Student: The target is an RNA-binding protein from Candidatus Falkowbacteria.

Target sequence: MFYDLKSLLHKNIAQAGIKKQVDAVNIVALFNSLAPRVLGERLARETQALFVRDGILTIQCTSSVVMQEVCYRERAVLNALHKAVGGKAVKKMRYTT

Starting minibinder: SLSPEEREVLALMEKVIDDEDEAAEKELIKYFEASVKNFVKVVRRERRRAGKDSEEARRKLLRIAREMAPALVDAKAAAEAQ

This is the structural model for those sequences.
């Protein structure tokens, strides 16, 4: 019995793209749950994860001081997110006020 | 230059900014709950900071919405494919 390998490959590529977008959605929710532990309660309340696109997590911060404090801890946040997701879905963070 | 679908999402986000429209919020939440809830928190904080009618705050929130709308469209597409 022969199956259309081209069709099966296209389905697998589409499913991989869907998983990448699902992981992006999960990253935003995971930031909410892990931010108090990684950043502390004050910084967690002063930040909001908004979205992930093209591997970049965008964080809204209440002030430029908060931006600097979170930026300093970026590696720790990324490590925690990657551990929770089981992969490197986010390669960097971007900040906005 | 936003696509037509991205402009539709942005229009819903504008209703959240301008009117705190719960129906618009719920429509967006179907696809990207955490992001929308966080955006609403940002809207509420800006309204407390600058007041309900601040054009400066509205302009800031629209800038954020324009950056965010494409990601919401991507999430909508992924959710509909499942």
């Amino acid at each position: 019995m022969f199956y259309d390998l081209k069709s099966l490959l296209h389905k697998n590529i589409a499913q991989a793209g869907i998983k990448k977008q699902v992981d992006a959605v999960n990253i935003v929710a995971l930031f909410n749950s892990l931010a108090p532990r990684v950043l502390g309660e004050r910084l967690a309340r002063e930040t909001q994860a908004l979205f992930v696109r093209d591997g970049i997590l965008t964080i809204q911060c209440t002030s430029s001081v908060v931006m600097q404090e979170v930026c300093y801890r970026e590696r720790a946040v990324l490590n925690a997110l990657h551990k929770a997701v089981g992969g490197k879905a986010v390669k960097k963070m971007r900040y906005t006020t | 230059s936003l696509s037509p679908e991205e402009r539709e999402v942005l229009a819903l986000m504008e209703k959240v900014i301008d009117d705190e429209d719960e129906a618009a919020e719920k429509e967006l939440i179907k696809y990207f709950e955490a992001s929308v809830k966080n955006f609403v928190k940002v809207v509420r904080r800006e309204r407390r900071r600058a007041g309900k009618d601040s054009e400066e705050a509205r302009r800031k929130l629209l800038r954020i919405a324009r950056e965010m709308a494409p990601a919401l469209v991507d999430a909508k597409a992924a959710a509909e494919a499942q």

Tutor: All the structures and binding outcomes we discuss are computed predictions, not measurements.

Student: The first trial changes the binder by F32→H/R45→G. Is this variant predicted to be a stronger binder than the starting design?

Tutor: Yes, far stronger, so it becomes the incumbent, the best design so far and the base for further changes. In a binder loop, F32 rests against target V25 and V28, whereas H32 keeps only the V28 contact. On binder helix 3, G45 gives up the arginine's hydrogen bond to target Q60 and its contact with T62. These losses don't explain the gain, and this trial cannot apportion the credit.

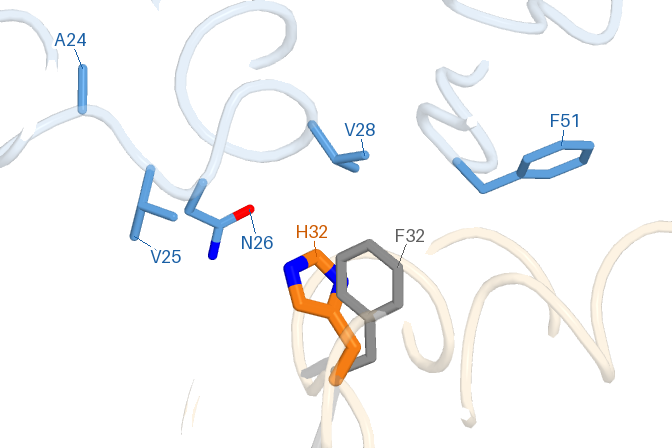
F32→H near target V25 and V28, with the old side chain gray, the new one orange and target residues blue. In every panel, a dashed line is a polar contact in that particular model; the text counts only contacts that most of the models share.

Student: Is E67→K/M68→I predicted to improve on the incumbent?

Tutor: No, it is a large step backward, and the binder can no longer be placed reliably. On binder helix 4, E67 lies against target F51 and forms a salt bridge with target R94, while M68 covers target L50 and F51. Lysine may repel the arginine, and branched isoleucine may fit less well than flexible methionine. Either could be responsible.

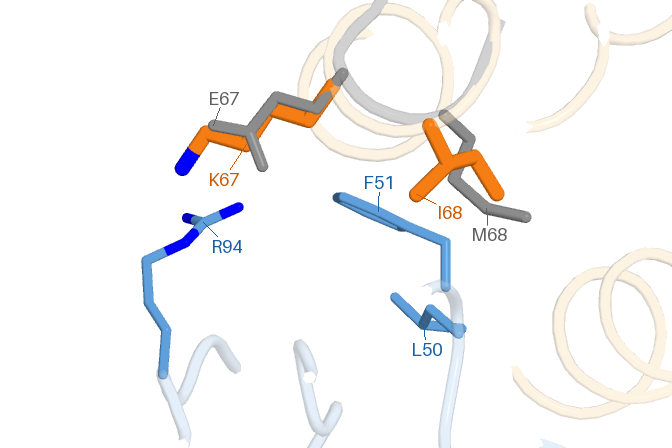
E67→K/M68→I laid onto the earlier design's pose, beside target L50, F51 and R94.

Student: What's the predicted effect of E46→Q/I64→S on binding?

Tutor: Strongly negative, leaving no dependable bound arrangement. Binder E46, on helix 3, has no consistent target contact, and I64, on helix 4, only grazes target L50, Q60 and T97. Such light contacts explain little. Perhaps serine removes hydrophobic support beneath the interface, but the two changes aren't separated.

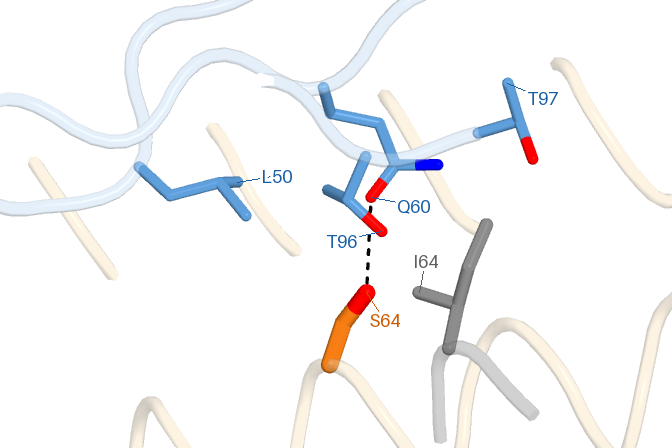
I64→S with target L50, Q60, T96 and T97.

Student: How would A34→P/K41→I change the binder's modelled engagement with the target?

Tutor: It strengthens engagement, and both changes join the incumbent. These helix 3 positions keep their partners: P34 meets target V28 and A29, and I41 meets target Q48. Proline may steady the beginning of the helix, where its rigid ring is often tolerated, and isoleucine may offer a firmer packing surface than lysine. The contacts don't say which matters.

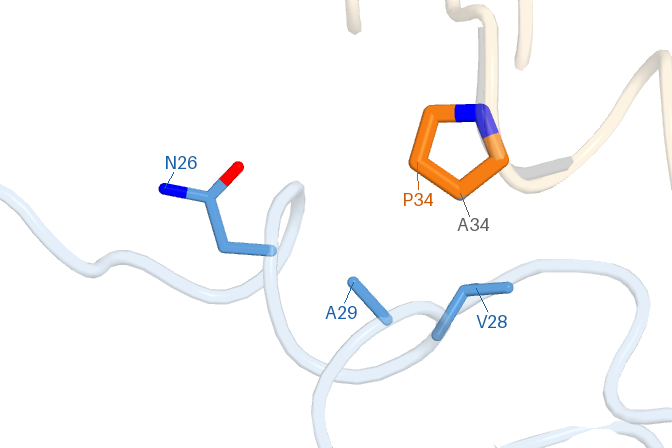
A34→P with target N26, V28 and A29.

Student: G45→R restores the original arginine. How should it rank against the incumbent in predicted binding?

Tutor: About level, so G45 stays. Binder R45 hydrogen-bonds to target Q60 and to the backbone of the target's own R45, and touches target T62, where glycine has no lasting contact. The cost of ordering and desolvating a long side chain may cancel those gains. This also hints that F32→H drives the first trial's improvement, although the background now differs.

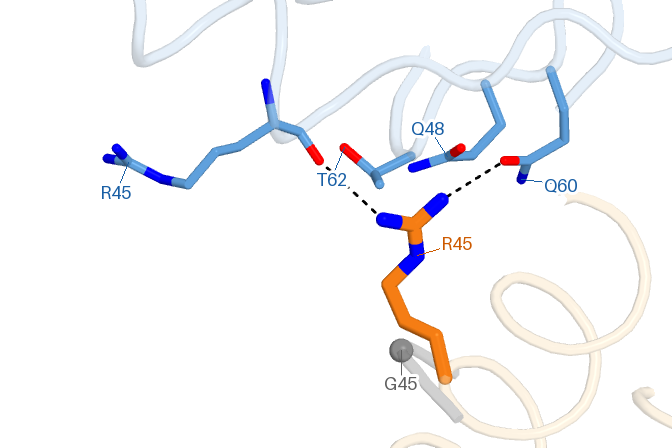
Binder G45→R with target R45, Q48, Q60 and T62.

Student: Is the A71→F/A78→R variant expected to be a stronger binder than the incumbent?

Tutor: No, far weaker. On helix 4, F71 still meets target F51, and R78 reaches target Q21, whereas A78 only brushes target V25. Elsewhere, binder P34 loses target V28, and binder D74 loses its salt bridge with target R53. The added bulk may push the binder out of its seat.

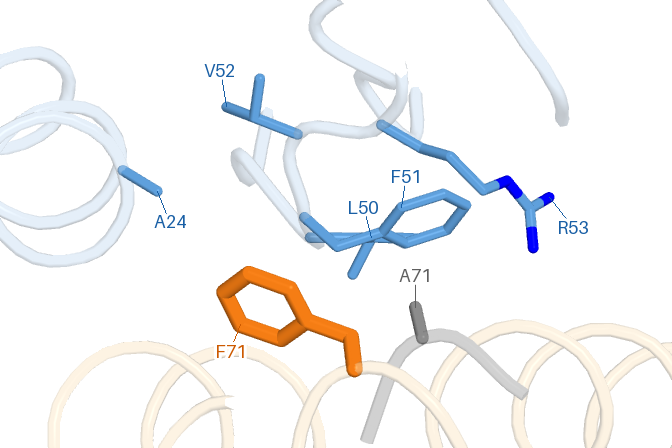
A71→F with target L50, F51, V52 and R53.

Student: Is A71→I alone predicted to be an improvement?

Tutor: No, it is a big step backward. Binder A71 sits against target F51, and with isoleucine there the docking becomes uncertain. The likely reading is that this space accommodates a methyl group but not a larger, branched side chain, however hydrophobic.

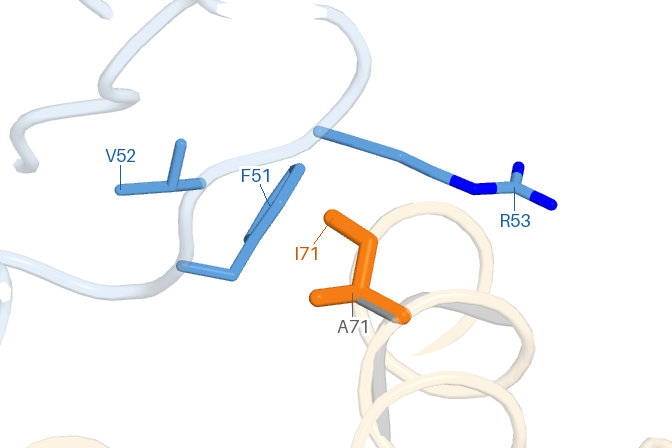
A71→I laid onto the earlier design's pose, beside target F51, V52 and R53.

Student: What's the computed effect of S35→N/P70→D on binding?

Tutor: Very negative, with no trustworthy placement. Binder S35, on helix 3, hydrogen-bonds to the backbone of target L50, and binder P70, on helix 4, touches target R53. Asparagine may be too long for that close backbone bond. Aspartate might seem a natural partner for arginine, but any benefit is hidden in this pair.

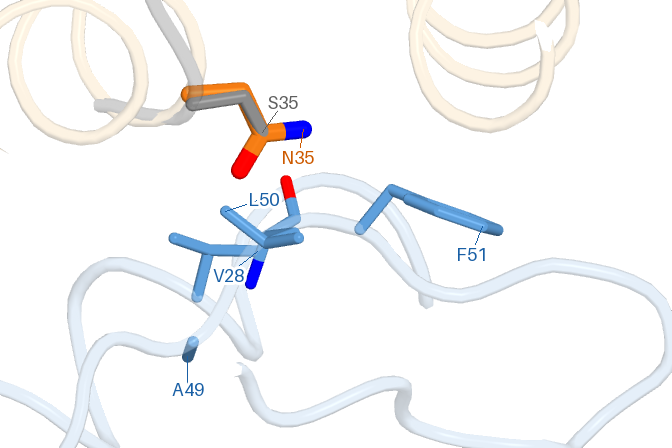
S35→N laid onto the earlier design's pose, beside target V28, A49, L50 and F51.

Student: How would P34→V/K60→H alter predicted engagement?

Tutor: It weakens engagement. V34 touches target V28 and A29, as proline does. On helix 4, H60 keeps the lysine's contact with target T97 and adds a hydrogen bond to its backbone. The contacts don't account for the decline, though losing proline's rigidity might.

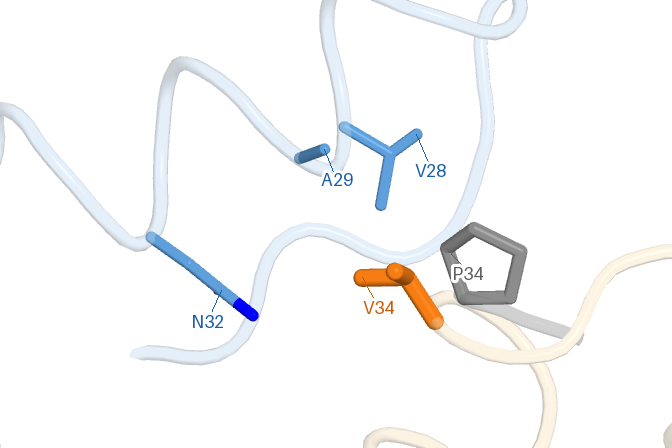
P34→V with target V28, A29 and N32.

Student: Where should E67→W/A75→M rank against the incumbent in modelled binding?

Tutor: Below it. W67 lies against target F51 and T96 but lacks the glutamate's salt bridge to target R94. Further along helix 4, M75 reaches target V25 and F51, where alanine makes no regular contact, and binder A78 now meets target Q21. The lost charge pair may outweigh the extra packing, or methionine may itself be unwelcome.

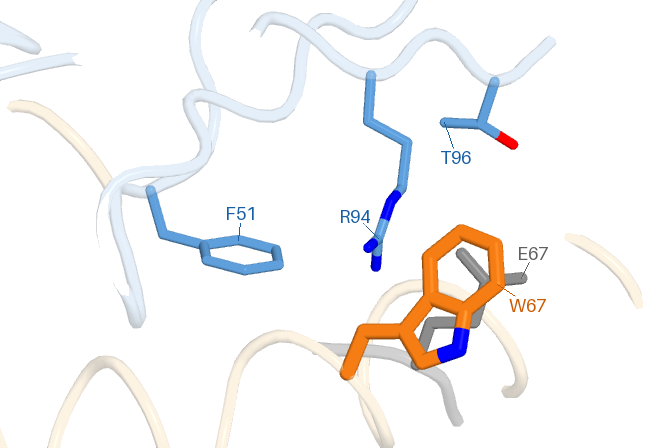
E67→W with target F51, R94 and T96.

Student: Is E6→L/A75→L predicted to bind more strongly than the incumbent?

Tutor: No, more weakly. On helix 1, E6 skims target R53, while L6 has no stable partner on the target. L75 gains contact with target A24 and V25, and binder A78 again meets target Q21. Removing a negative charge near the arginine could cost something, as could a shift of helix 4 to accommodate leucine.

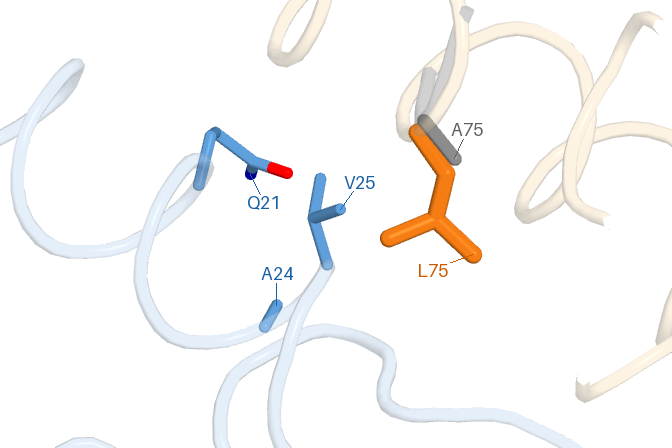
A75→L with target Q21, A24 and V25, the old binder laid onto the new pose.

Student: Would V42→H/R63→L be a predicted improvement?

Tutor: No, a major step backward, with the binding geometry unresolved. Binder V42, on helix 3, nestles against target Q48 and Q60, and binder R63, on helix 4, hydrogen-bonds to target T96. Histidine may crowd the glutamines, and leucine's side chain cannot make that bond. Their shares of the loss are unknown.

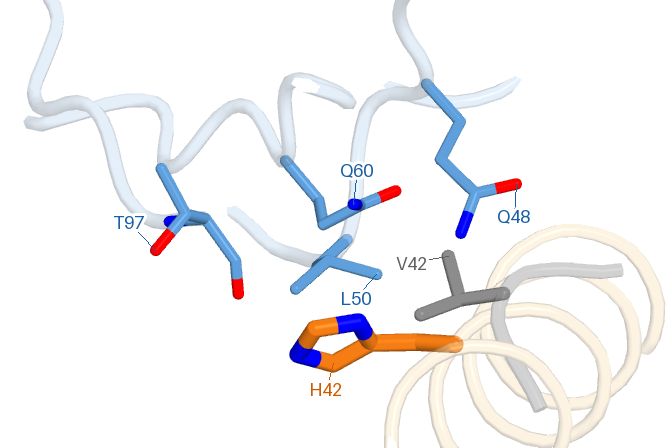
V42→H with target Q48, L50, Q60 and T97.

Student: What's the expected effect of A71→S on binding?

Tutor: Strongly negative. S71 still touches target F51, but binder H32 loses a hydrogen bond that it makes to the target V25 backbone in the incumbent, and binder P34 loses target V28. Serine is small, so polarity is the likelier problem beside the aromatic ring. Taken with isoleucine and phenylalanine, this suggests the position needs to be both small and nonpolar.

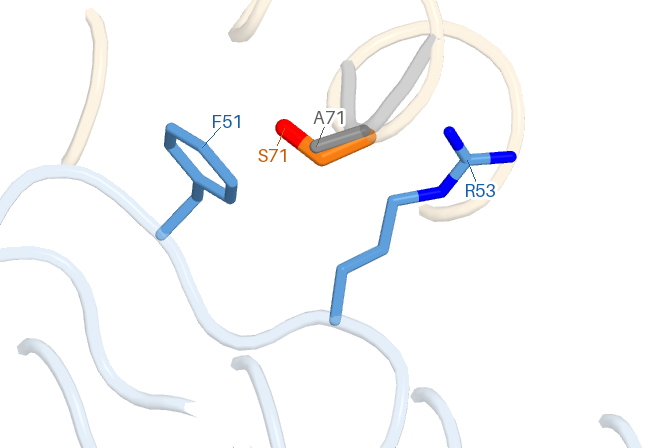
A71→S with target F51 and R53, the old binder laid onto the new pose.

Student: How would A75→F change engagement in the predictions?

Tutor: It weakens engagement. Unlike alanine, F75 reaches target Q21, A24, V25 and F51, yet the broader contact doesn't help. The methionine and leucine variants also fall short, and here the change stands alone. Bulk at this position may disturb how the rest of the interface settles.

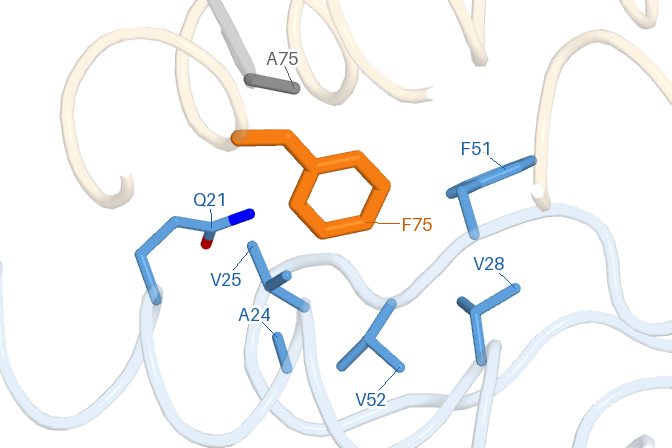
A75→F with target Q21, A24, V25 and F51.

Student: How should N38→Q rank against the incumbent in computed binding?

Tutor: Far below it. Binder N38, on helix 3, hydrogen-bonds to target N32 and the backbone of target A49, bridging a helix and a strand. Glutamine offers the same amide one methylene further out, and no convincing complex emerges. The site probably lacks room for that length.

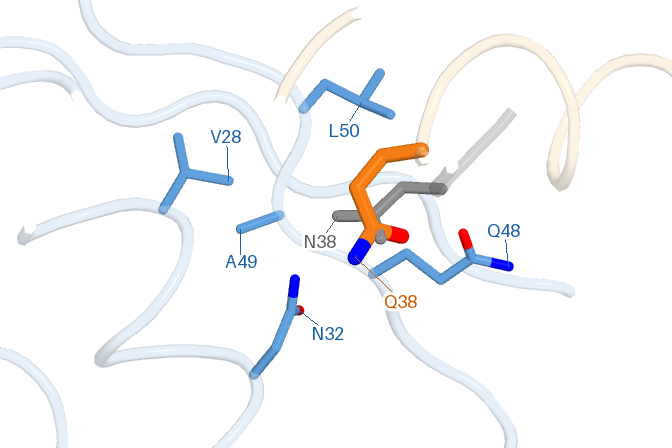
N38→Q with target N32, Q48 and A49.

Student: Is P34→V by itself predicted to give a stronger binder?

Tutor: No, a far weaker one. Both residues contact target V28 and A29, so proline's advantage may lie in its shape or backbone restraint. The earlier P34→V/K60→H variant suffers less, which suggests that H60 partly compensates when valine is present.

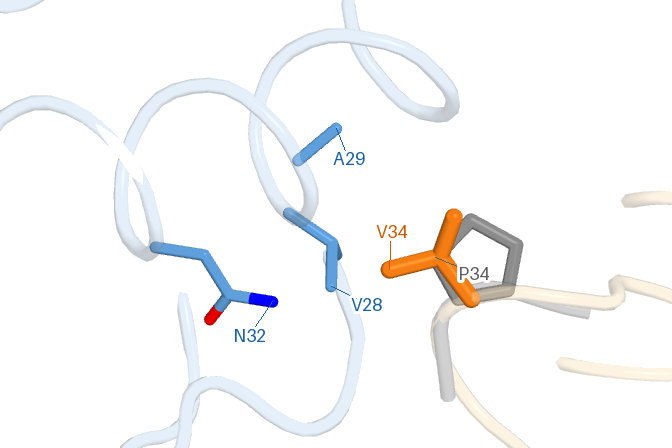
P34→V beside target V28, A29 and N32.

Student: Is N38→S predicted to improve on the incumbent?

Tutor: Yes, greatly, and it is carried forward. S38 preserves the hydrogen bonds to target N32 and the target A49 backbone, and adds one to target Q48. Serine beats asparagine, which beats glutamine, consistent with a tight polar site where a short side chain lets the helix sit close.

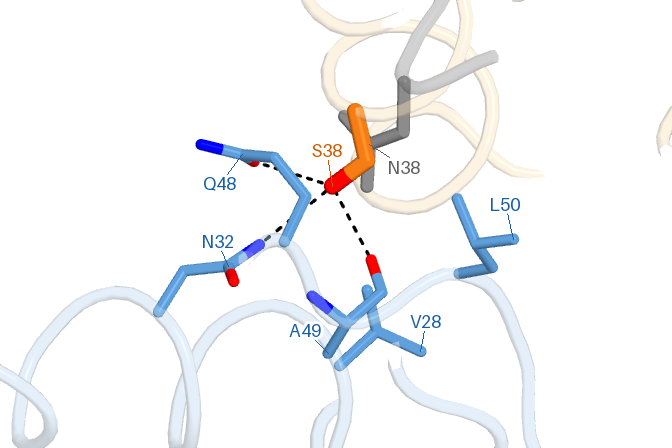
N38→S with target N32, Q48 and A49.

Student: What's the modelled effect of K60→L/P70→I on binding?

Tutor: Sharply negative, and the binder's position becomes uncertain. In the incumbent, K60 leans on target T97, while P70 only just reaches target R53. Leucine may suit that polar neighbour poorly, or replacing proline may reshape helix 4. Neither change is isolated, and neither is kept.

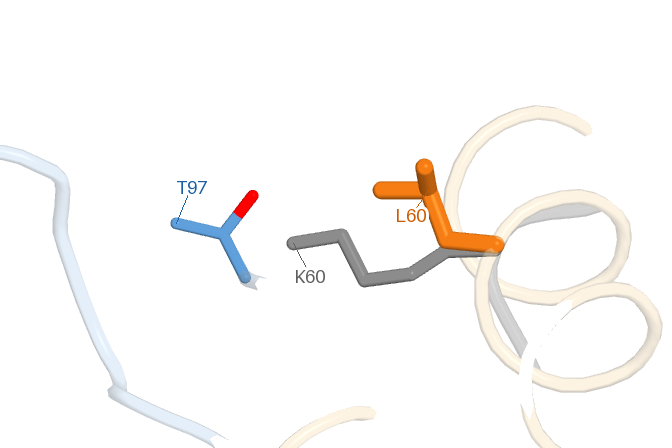
K60→L laid onto the earlier design's pose, beside target T97.

Student: Which design is best overall?

Tutor: The one carrying F32→H/A34→P/N38→S/K41→I/R45→G. It is predicted to bind far better than the start, and its interface is modelled with confidence.

Final sequence: SLSPEEREVLALMEKVIDDEDEAAEKELIKYHEPSVKSFVIVVRGERRRAGKDSEEARRKLLRIAREMAPALVDAKAAAEAQ

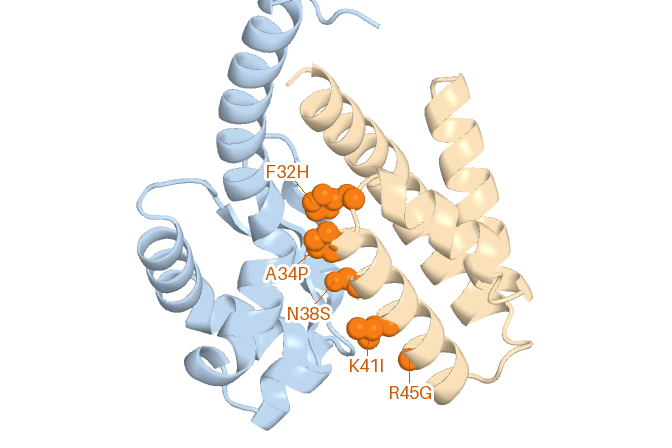
The whole final complex, with the target pale blue, the binder pale orange and side chains that differ from the start as orange spheres.

Student: So what does this target want from a binder?

Tutor: The predictions favor a close fit by helices 3 and 4. On helix 3, they favor short hydrogen-bonding side chains: S35 for the target L50 backbone, and especially S38 for target N32, Q48 and the A49 backbone. Binder H32 and rigid P34 meet the target helix around V25, V28 and A29. Nonpolar binder I41 and V42 cover target Q48, while binder position 45 accepts glycine or arginine.

On helix 4, they favor small, nonpolar A71 against target F51, alongside binder M68 and E67. Acidic binder E67 and D74 pair with target R94 and R53, and binder K60 and R63 meet target T97 and T96. The evidence is firmest for binder positions 34, 38 and 71, where single changes have large effects.

The predictions argue against bulk at binder positions 71 and 75, a hydroxyl at 71, a longer side chain at 38 and valine at 34. Variants that give up the E67 salt bridge also fare worse, though always with a second change present. Against this target, extra contacts alone are a poor guide to better predicted binding.